The target, a transposase IS200-like domain-containing protein from Bacteroidales: MEEKHYTQRKTPRAYFHNYDAGNYFITICTAFKKHYFGEIYHDKMTLSPIGEYCKMQWEQLTAHYPYATVPLFVVMPNHVHAIVCVEKEKNKARYRPTLGIVVGGIKREVSMFARHHGFDFGWQARYHDHIIRNSEDCNRVAEYIENNVARWQQDCFYG

The starting design, a 92-residue minibinder: MTIEENVEVYAEYMRENPEEAFHLVNQGEDSSDGVIDLFEPGDGDVYTKEEVEERIKKLEELKKNNPEYAEAAELAIRLGKAAIKIVEEAAQ

The two are predicted to dock like this:
């Protein structure tokens, strides 16, 4: 904390843009866009058991990948959006930090949970990512994530 | 990151974590270009050597027939082959 100044503040979302990390807006989708994670009724998300587990994995991501943090995410009926910050350097890690390993790990945990419990589940392969380049972009992405449930009917994944 | 660099980054992780290797073969791009359309909607879950081998066959055909996806397909093929080799070596 090099500067404390009360007269001008950035929005809360802008403070998590970490220039010492890769900052990514990611989207991962279920197979066939099926509503494996739950449903939204009257602007309220009701998570399925798979959706609850998926949410937990995102909440615990840094415990599994100390070089990655998730300041914001949302679990929708058929997809997840997240902001993920990944350290750029291989400092004290046994392997180079990479977004693909982190995303792959979460997807595997959810798939293994579903398989263990005999639930039907599948992911679409890979993921979509957008490099967040500045605080304005970060604010736009954060606002989108925060409003995703309320705007579900207008979402490109609505079905 | 080049294809070779990408493969080595993932291979380093797979050697440390061979039980995760097969599932990682579908995660091979860090690119924002998104190549999700390269795969069938249910191809996101890969758990066995046989599934990886089947997937490599699909990707070789896709690469042959779709030059615009050849680089992304090549990365995924190489990750699959690396994963098989690593898992087999870990089992010895």
């Amino acid at each position: 904390m090099e500067e404390k100044h009360y007269t001008q503040r950035k929005t809360p979302r802008a403070y998590f843009h970490n220039y010492d990390a890769g900052n990514y807006f990611i989207t991962i989708c279920t197979a066939f866009k099926k509503h494996y994670f739950g449903e939204i009724y009257h602007d309220k998300m009701t998570l399925s058991p798979i959706g609850e587990y998926c949410k937990m994995q995102w909440e615990q991501l840094t415990a599994h990948y100390p070089y990655a943090t998730v300041p914001l995410f949302v679990v929708m009926p058929n997809h997840v959006h997240a902001i993920v910050c990944v350290e750029k350097e291989k400092n004290k890690a046994r392997y180079r930090p990479t977004l693909g390993i982190v995303v792959g790990g979460i997807k595997r945990e959810v798939s293994m949970f579903a398989r263990h419990h005999g639930f039907d589940f599948g992911w679409q392969a890979r993921y979509h990512d957008h490099i967040i380049r500045n605080s304005e972009d970060c604010n736009r992405v954060a606002e989108y994530i925060e409003n995703n449930v309320a705007r579900w009917q207008q979402d490109c994944f609505y079905g | 990151m080049t294809i070779e660099e990408n493969v080595e980054v993932y291979a380093e992780y797979m050697r440390e974590n061979p039980e995760e290797a097969f599932h990682l073969v579908n995660q091979g791009e860090d690119s924002s270009d998104g190549v999700i359309d390269l795969f069938e909607p249910g191809d996101g879950d890969v758990y066995t050597k046989e599934e990886v081998e089947e997937r490599i066959k699909k990707l070789e055909e896709l690469k042959k027939n779709n030059p615009e996806y050849a680089e992304a397909a090549e990365l995924a093929i190489r990750l699959g082959k690396a994963a098989i080799k690593i898992v087999e070596e870990a089992a010895q």

The binder's first two helices lie against a helical stretch of the target, where G100, I101 and G104 offer a nonpolar surface beside the positive K107 and R108. Its second and third helices and the following loop meet the target segment from W123 to H128. All structures here are computed models, and the binding outcomes are predicted from them, not measured. Each trial alters the current lead, initially the starting design.

Is I to W at position 36, with D to W at 45, an upgrade? Binder I36 rests against target H128, while D45 hydrogen-bonds to target S111 and the W123 backbone. No, it is predicted to be a large downgrade, with no reliable binding pose. Lost hydrogen bonds or added bulk could be responsible.

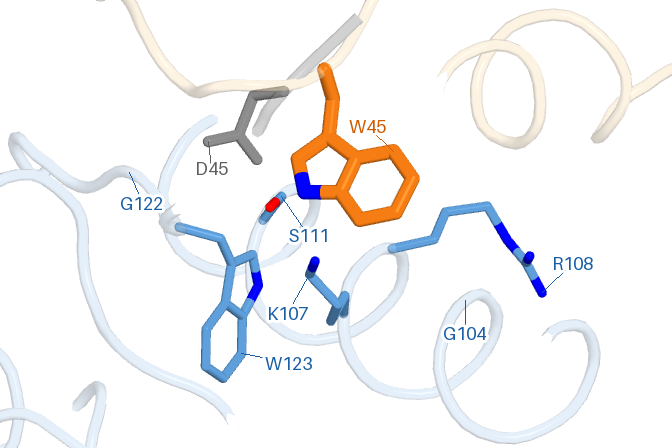
D to W at binder position 45, with the old side chain gray, the new one orange, and target residues including S111 and W123 blue. Throughout, dashed lines are the polar contacts of just the one model drawn; the description keeps to bonds found in a majority of the models.

If the binder carried H to Q at position 23, which lies against target K107 and R108, would predicted binding get stronger? No, it would weaken sharply, leaving the new contacts uncertain. Glutamine is still polar, but probably cannot replace the flat ring against those long side chains.

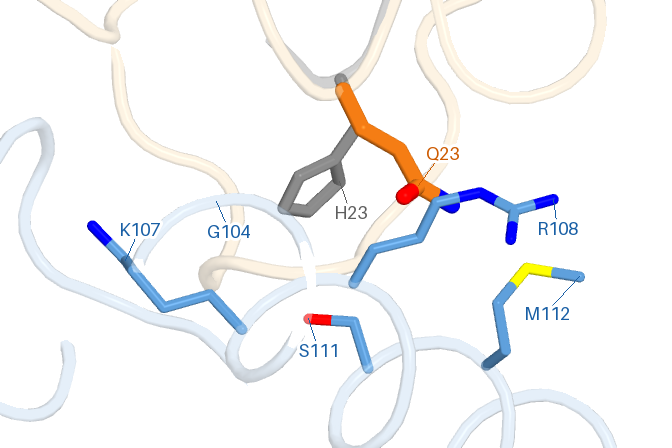
H to Q at binder position 23, near target K107, R108 and S111.

Does F to E at position 39, which touches target A125 and R126, reduce predicted affinity? Yes, it does, and no dependable pose emerges. A possible attraction to the arginine seems not to repay the loss of aromatic packing.

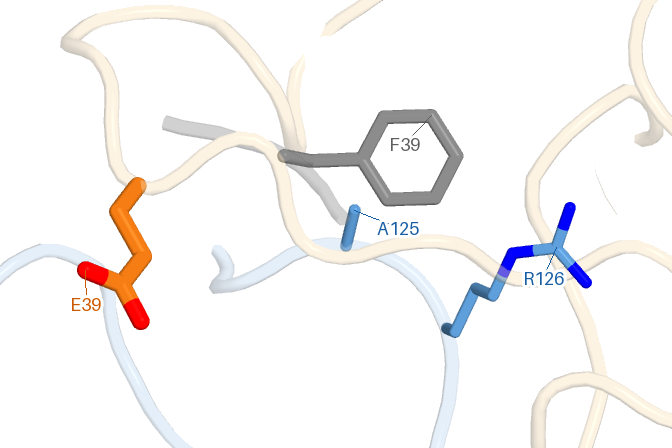
F to E at binder position 39, beside target A125 and R126.

Does Q to Y at position 27, which sits against target G104 and K107, leave modeled binding unchanged? No, it falls steeply, and the binder's placement becomes unclear. A rigid ring may be too large so close to the target helix.

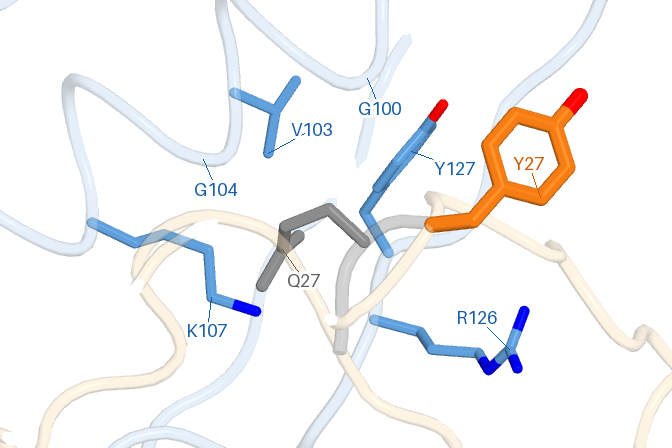
Q to Y at binder position 27, near target G104, K107 and Y127.

How does E to R at position 20, with Q to M at 27, compare with the current lead? Binder E20 touches target R108, and Q27 meets target G104 and K107. The variant is expected to underperform badly and has no settled pose. Arginine may repel target R108, and methionine lacks glutamine's amide, but their effects cannot be separated.

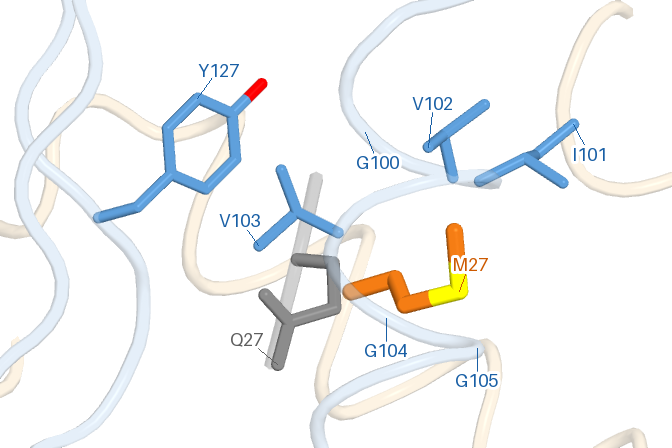
Q to M at binder position 27, near target G100, V103 and G104.

True or false: L to E at position 24, which covers target G104, would boost predicted affinity? False; it drops greatly, and the new contacts cannot be assigned. Burying a charge against glycine probably costs water contacts without supplying a partner.

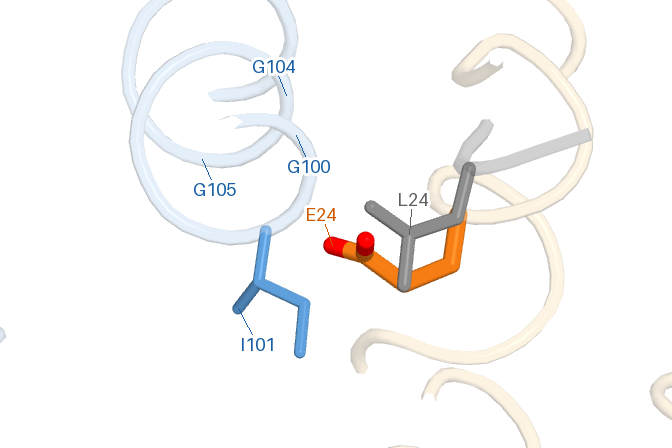
L to E at binder position 24, facing target I101 and G104.

Is E to F at position 12, with Q to M at 27, an upgrade? Binder E12 forms a salt bridge with target K90, and Q27 touches target G104 and K107. No, the prediction is a downgrade, without a trustworthy pose. Both swaps remove polar groups, and either loss could matter.

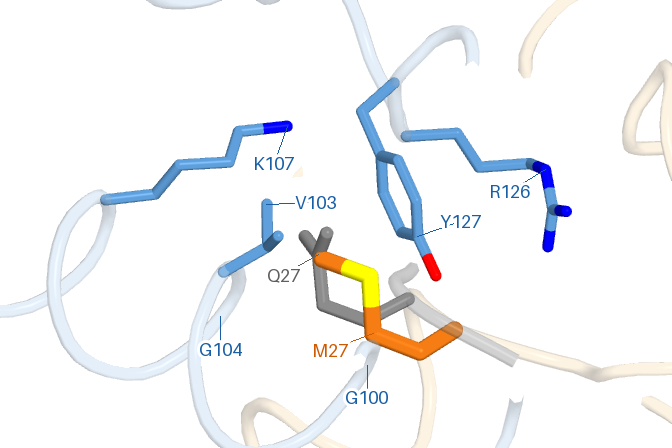
Q to M at binder position 27, with target G104, K107 and R126.

With V to K at position 35 and G to R at 42, would modeled binding strengthen? Binder V35 leans on target R126, while G42 only grazes target A31, F32 and W123. No, it would weaken greatly, with no clear placement. Lysine might repel target R126, or the binder loop might need glycine's flexibility.

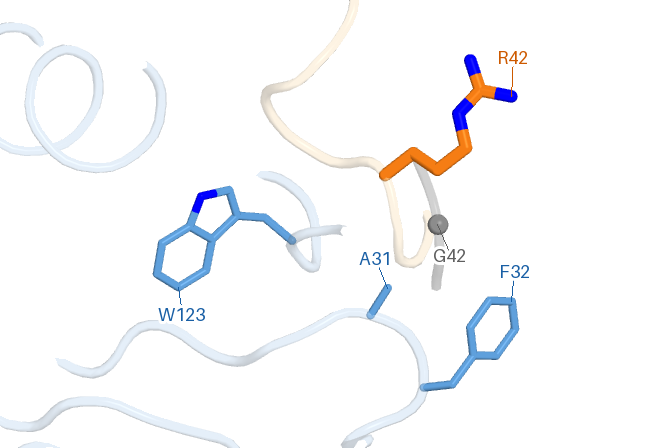
G to R at binder position 42, near target A31, F32 and W123.

Does D to T at position 45, the hydrogen-bond partner of target S111 and W123, reduce computed affinity? Yes, severely, and the pose becomes uncertain. Threonine can hydrogen-bond too, but its branched, neutral side chain probably cannot reproduce the carboxylate's geometry.

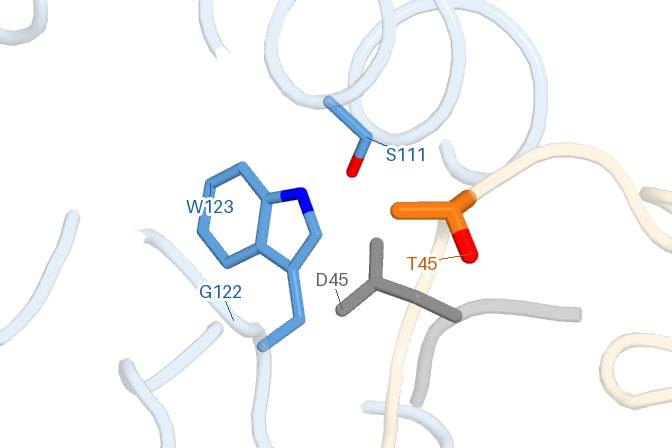
D to T at binder position 45, beside target S111, G122 and W123.

Does E to F at position 20, with G to N at 44, leave predicted binding unchanged? Binder E20 contacts target R108, and G44 shares a backbone hydrogen bond with target W123. No, it goes far down, and no convincing complex forms. Asparagine may distort the loop, or phenylalanine may forfeit an attraction to target R108.

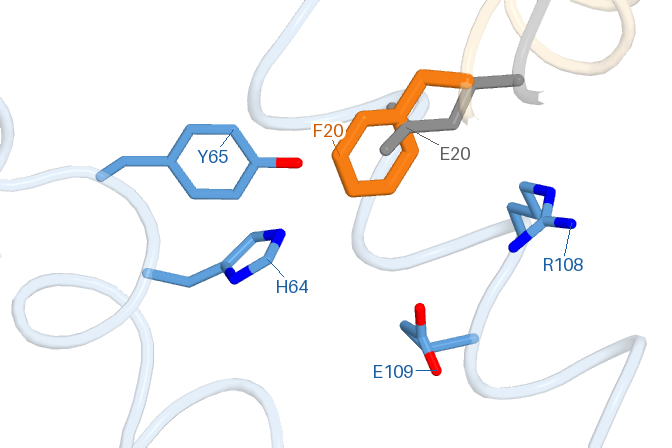
E to F at binder position 20, near target Y65 and R108.

How does H to N at position 23, with Y to L at 47, fare against the current lead? Binder H23 meets target K107 and R108; Y47 hydrogen-bonds to target S111 and touches R115. The pair is predicted to fall far short, with its contacts unresolved. Losing either ring, or the tyrosine hydroxyl, could explain this.

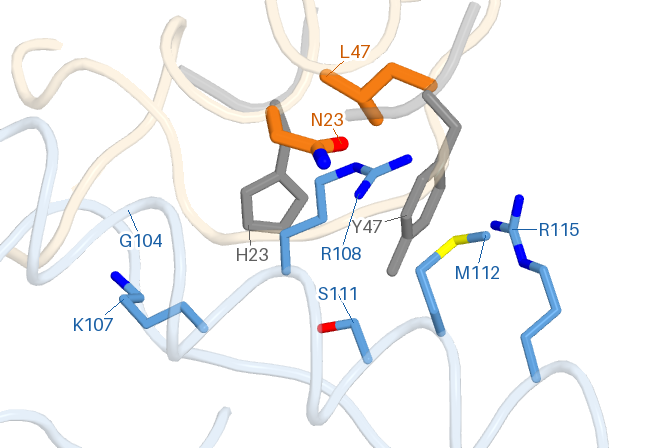
H to N at binder position 23 and Y to L at 47, with target K107, R108, S111 and R115.

True or false: H to W at position 23, against target K107 and R108, would raise modeled affinity? False; it goes down, and the pose is unreliable. The setback is milder than with glutamine, suggesting that a ring helps here but tryptophan's is oversized.

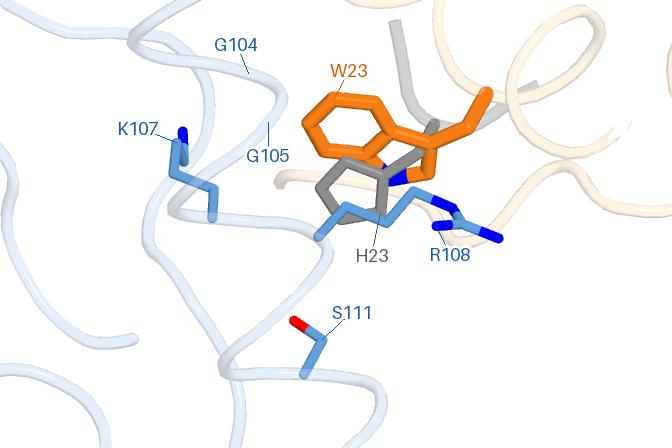
H to W at binder position 23, near target G104, K107 and R108.

Is N to G at position 26 an upgrade? Binder N26 nestles against target A125 and shares a backbone hydrogen bond with target R126. No, it is a large computed downgrade, lacking a firm pose. Glycine removes the side chain and may loosen the helix that positions the backbone bond.

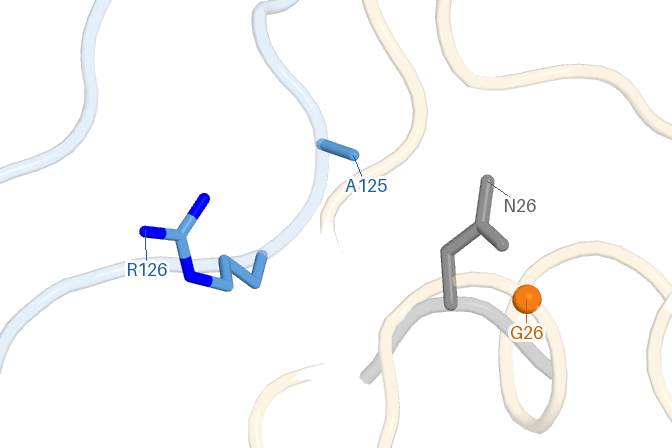
N to G at binder position 26, beside target A125 and R126.

Would N to Y at position 26, at that same contact with target A125 and R126, strengthen predicted binding? No, it would be much weaker, with no definite arrangement. Since glycine also fares badly, this spot probably suits a compact side chain.

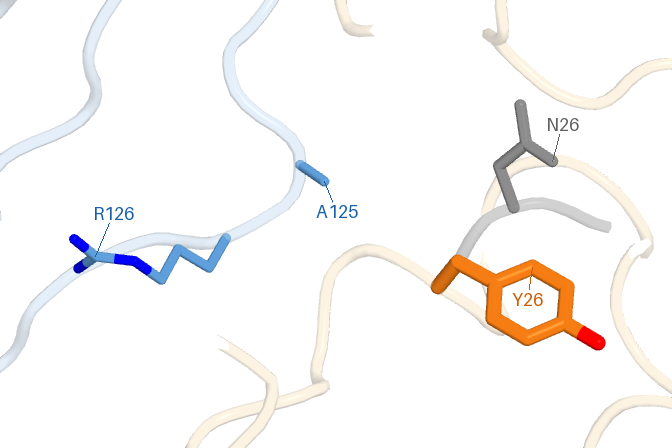
N to Y at binder position 26, beside target A125 and R126.

Does Q to R at position 27, next to target G104 and K107, reduce expected affinity? Yes, it does, and the arginine cannot be placed with confidence. Its extra length and its positive charge near target K107 are plausible liabilities.

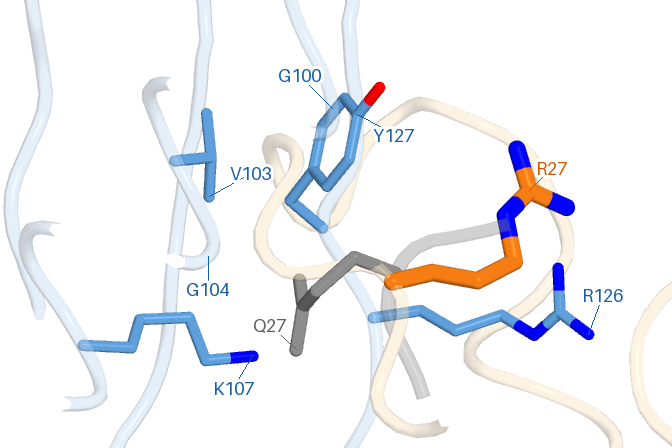
Q to R at binder position 27, near target G104, K107 and R126.

Does I to V at position 3, with L to F at 75, leave modeled binding unchanged? These residues sit in the binder's first and fifth helices, and neither keeps a steady target contact. No, binding is predicted to rise greatly, and both swaps enter the current lead. The new residues also lack steady target contacts. Elsewhere, binder Q27 gains a hydrogen bond to target K107 and stops touching G104, while binder D30 settles against target Y127. The swaps may adjust the binder's own packing, but the contacts do not directly explain the gain, and neither swap can be credited alone.

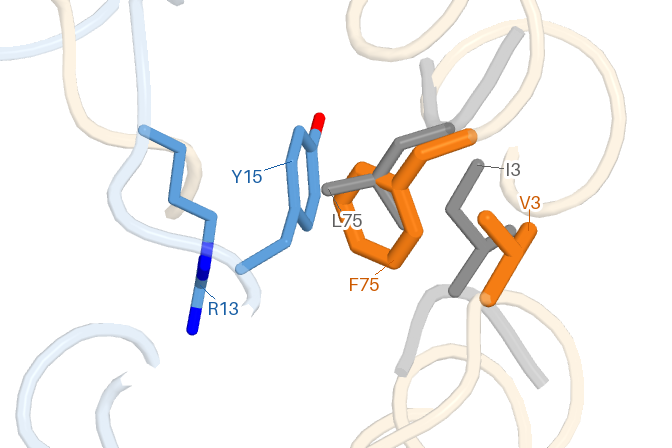
I to V at binder position 3 and L to F at 75, with target R13 and Y15.

How does I to L at position 36 compare with the current lead, in which this third-helix residue has no lasting target contact? It is predicted to outperform that design, and the swap is kept. The pose shifts, and L36 makes a backbone hydrogen bond to target R126. Binder D37 gains a salt bridge with target R126, and binder S31 and D37 both hydrogen-bond to target H128. Meanwhile, binder F39 leaves target R126, and binder D45 loses its bond to the target W123 backbone. Leucine branches farther from the backbone and suits helices better than isoleucine, which may let this region settle differently.

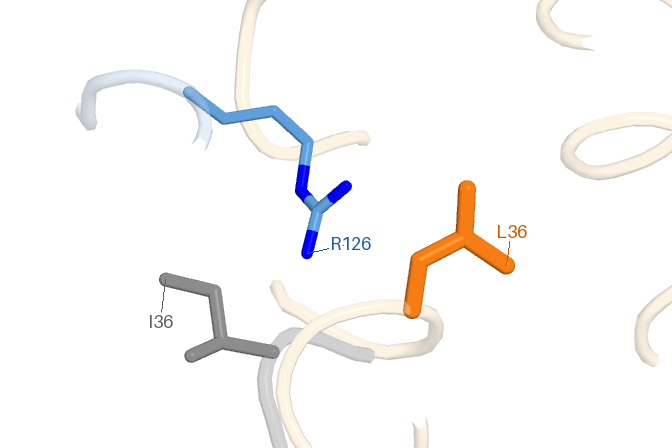
I to L at binder position 36, beside target R126.

The best design overall, predicted to bind far better than the start, carries V3, L36 and F75: MTVEENVEVYAEYMRENPEEAFHLVNQGEDSSDGVLDLFEPGDGDVYTKEEVEERIKKLEELKKNNPEYAEAAEFAIRLGKAAIKIVEEAAQ

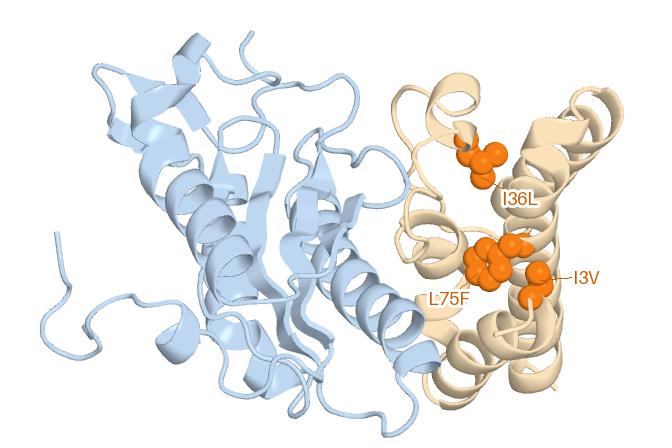
The whole final complex, with the target pale blue, the binder pale orange, and side chains that differ from the start as orange spheres.

The predictions favor a binder that covers the target's nonpolar patch at G100, I101 and G104 with hydrophobic side chains, here Y10, Y13 and L24. Beside it, they favor closely fitted polar residues: histidine at 23 against target K107 and R108, glutamine at 27 bonding to target K107, asparagine at 26 against target A125, and aspartate at 45 bonding to target S111.

Along the target segment from W123 to H128, the best model uses backbone hydrogen bonds from binder positions 26, 29, 31, 36 and 44, and surrounds target R126 with the binder's acidic E29, D37 and E40. Leucine is preferred to isoleucine at 36, and V3 with F75 is favored as a pair despite making no steady target contact. The predictions argue against a negative charge at 24, a positive charge at 27, oversized rings at 23, 26 or 27, glycine at 26, and even mild-looking polar replacements at 23 and 45.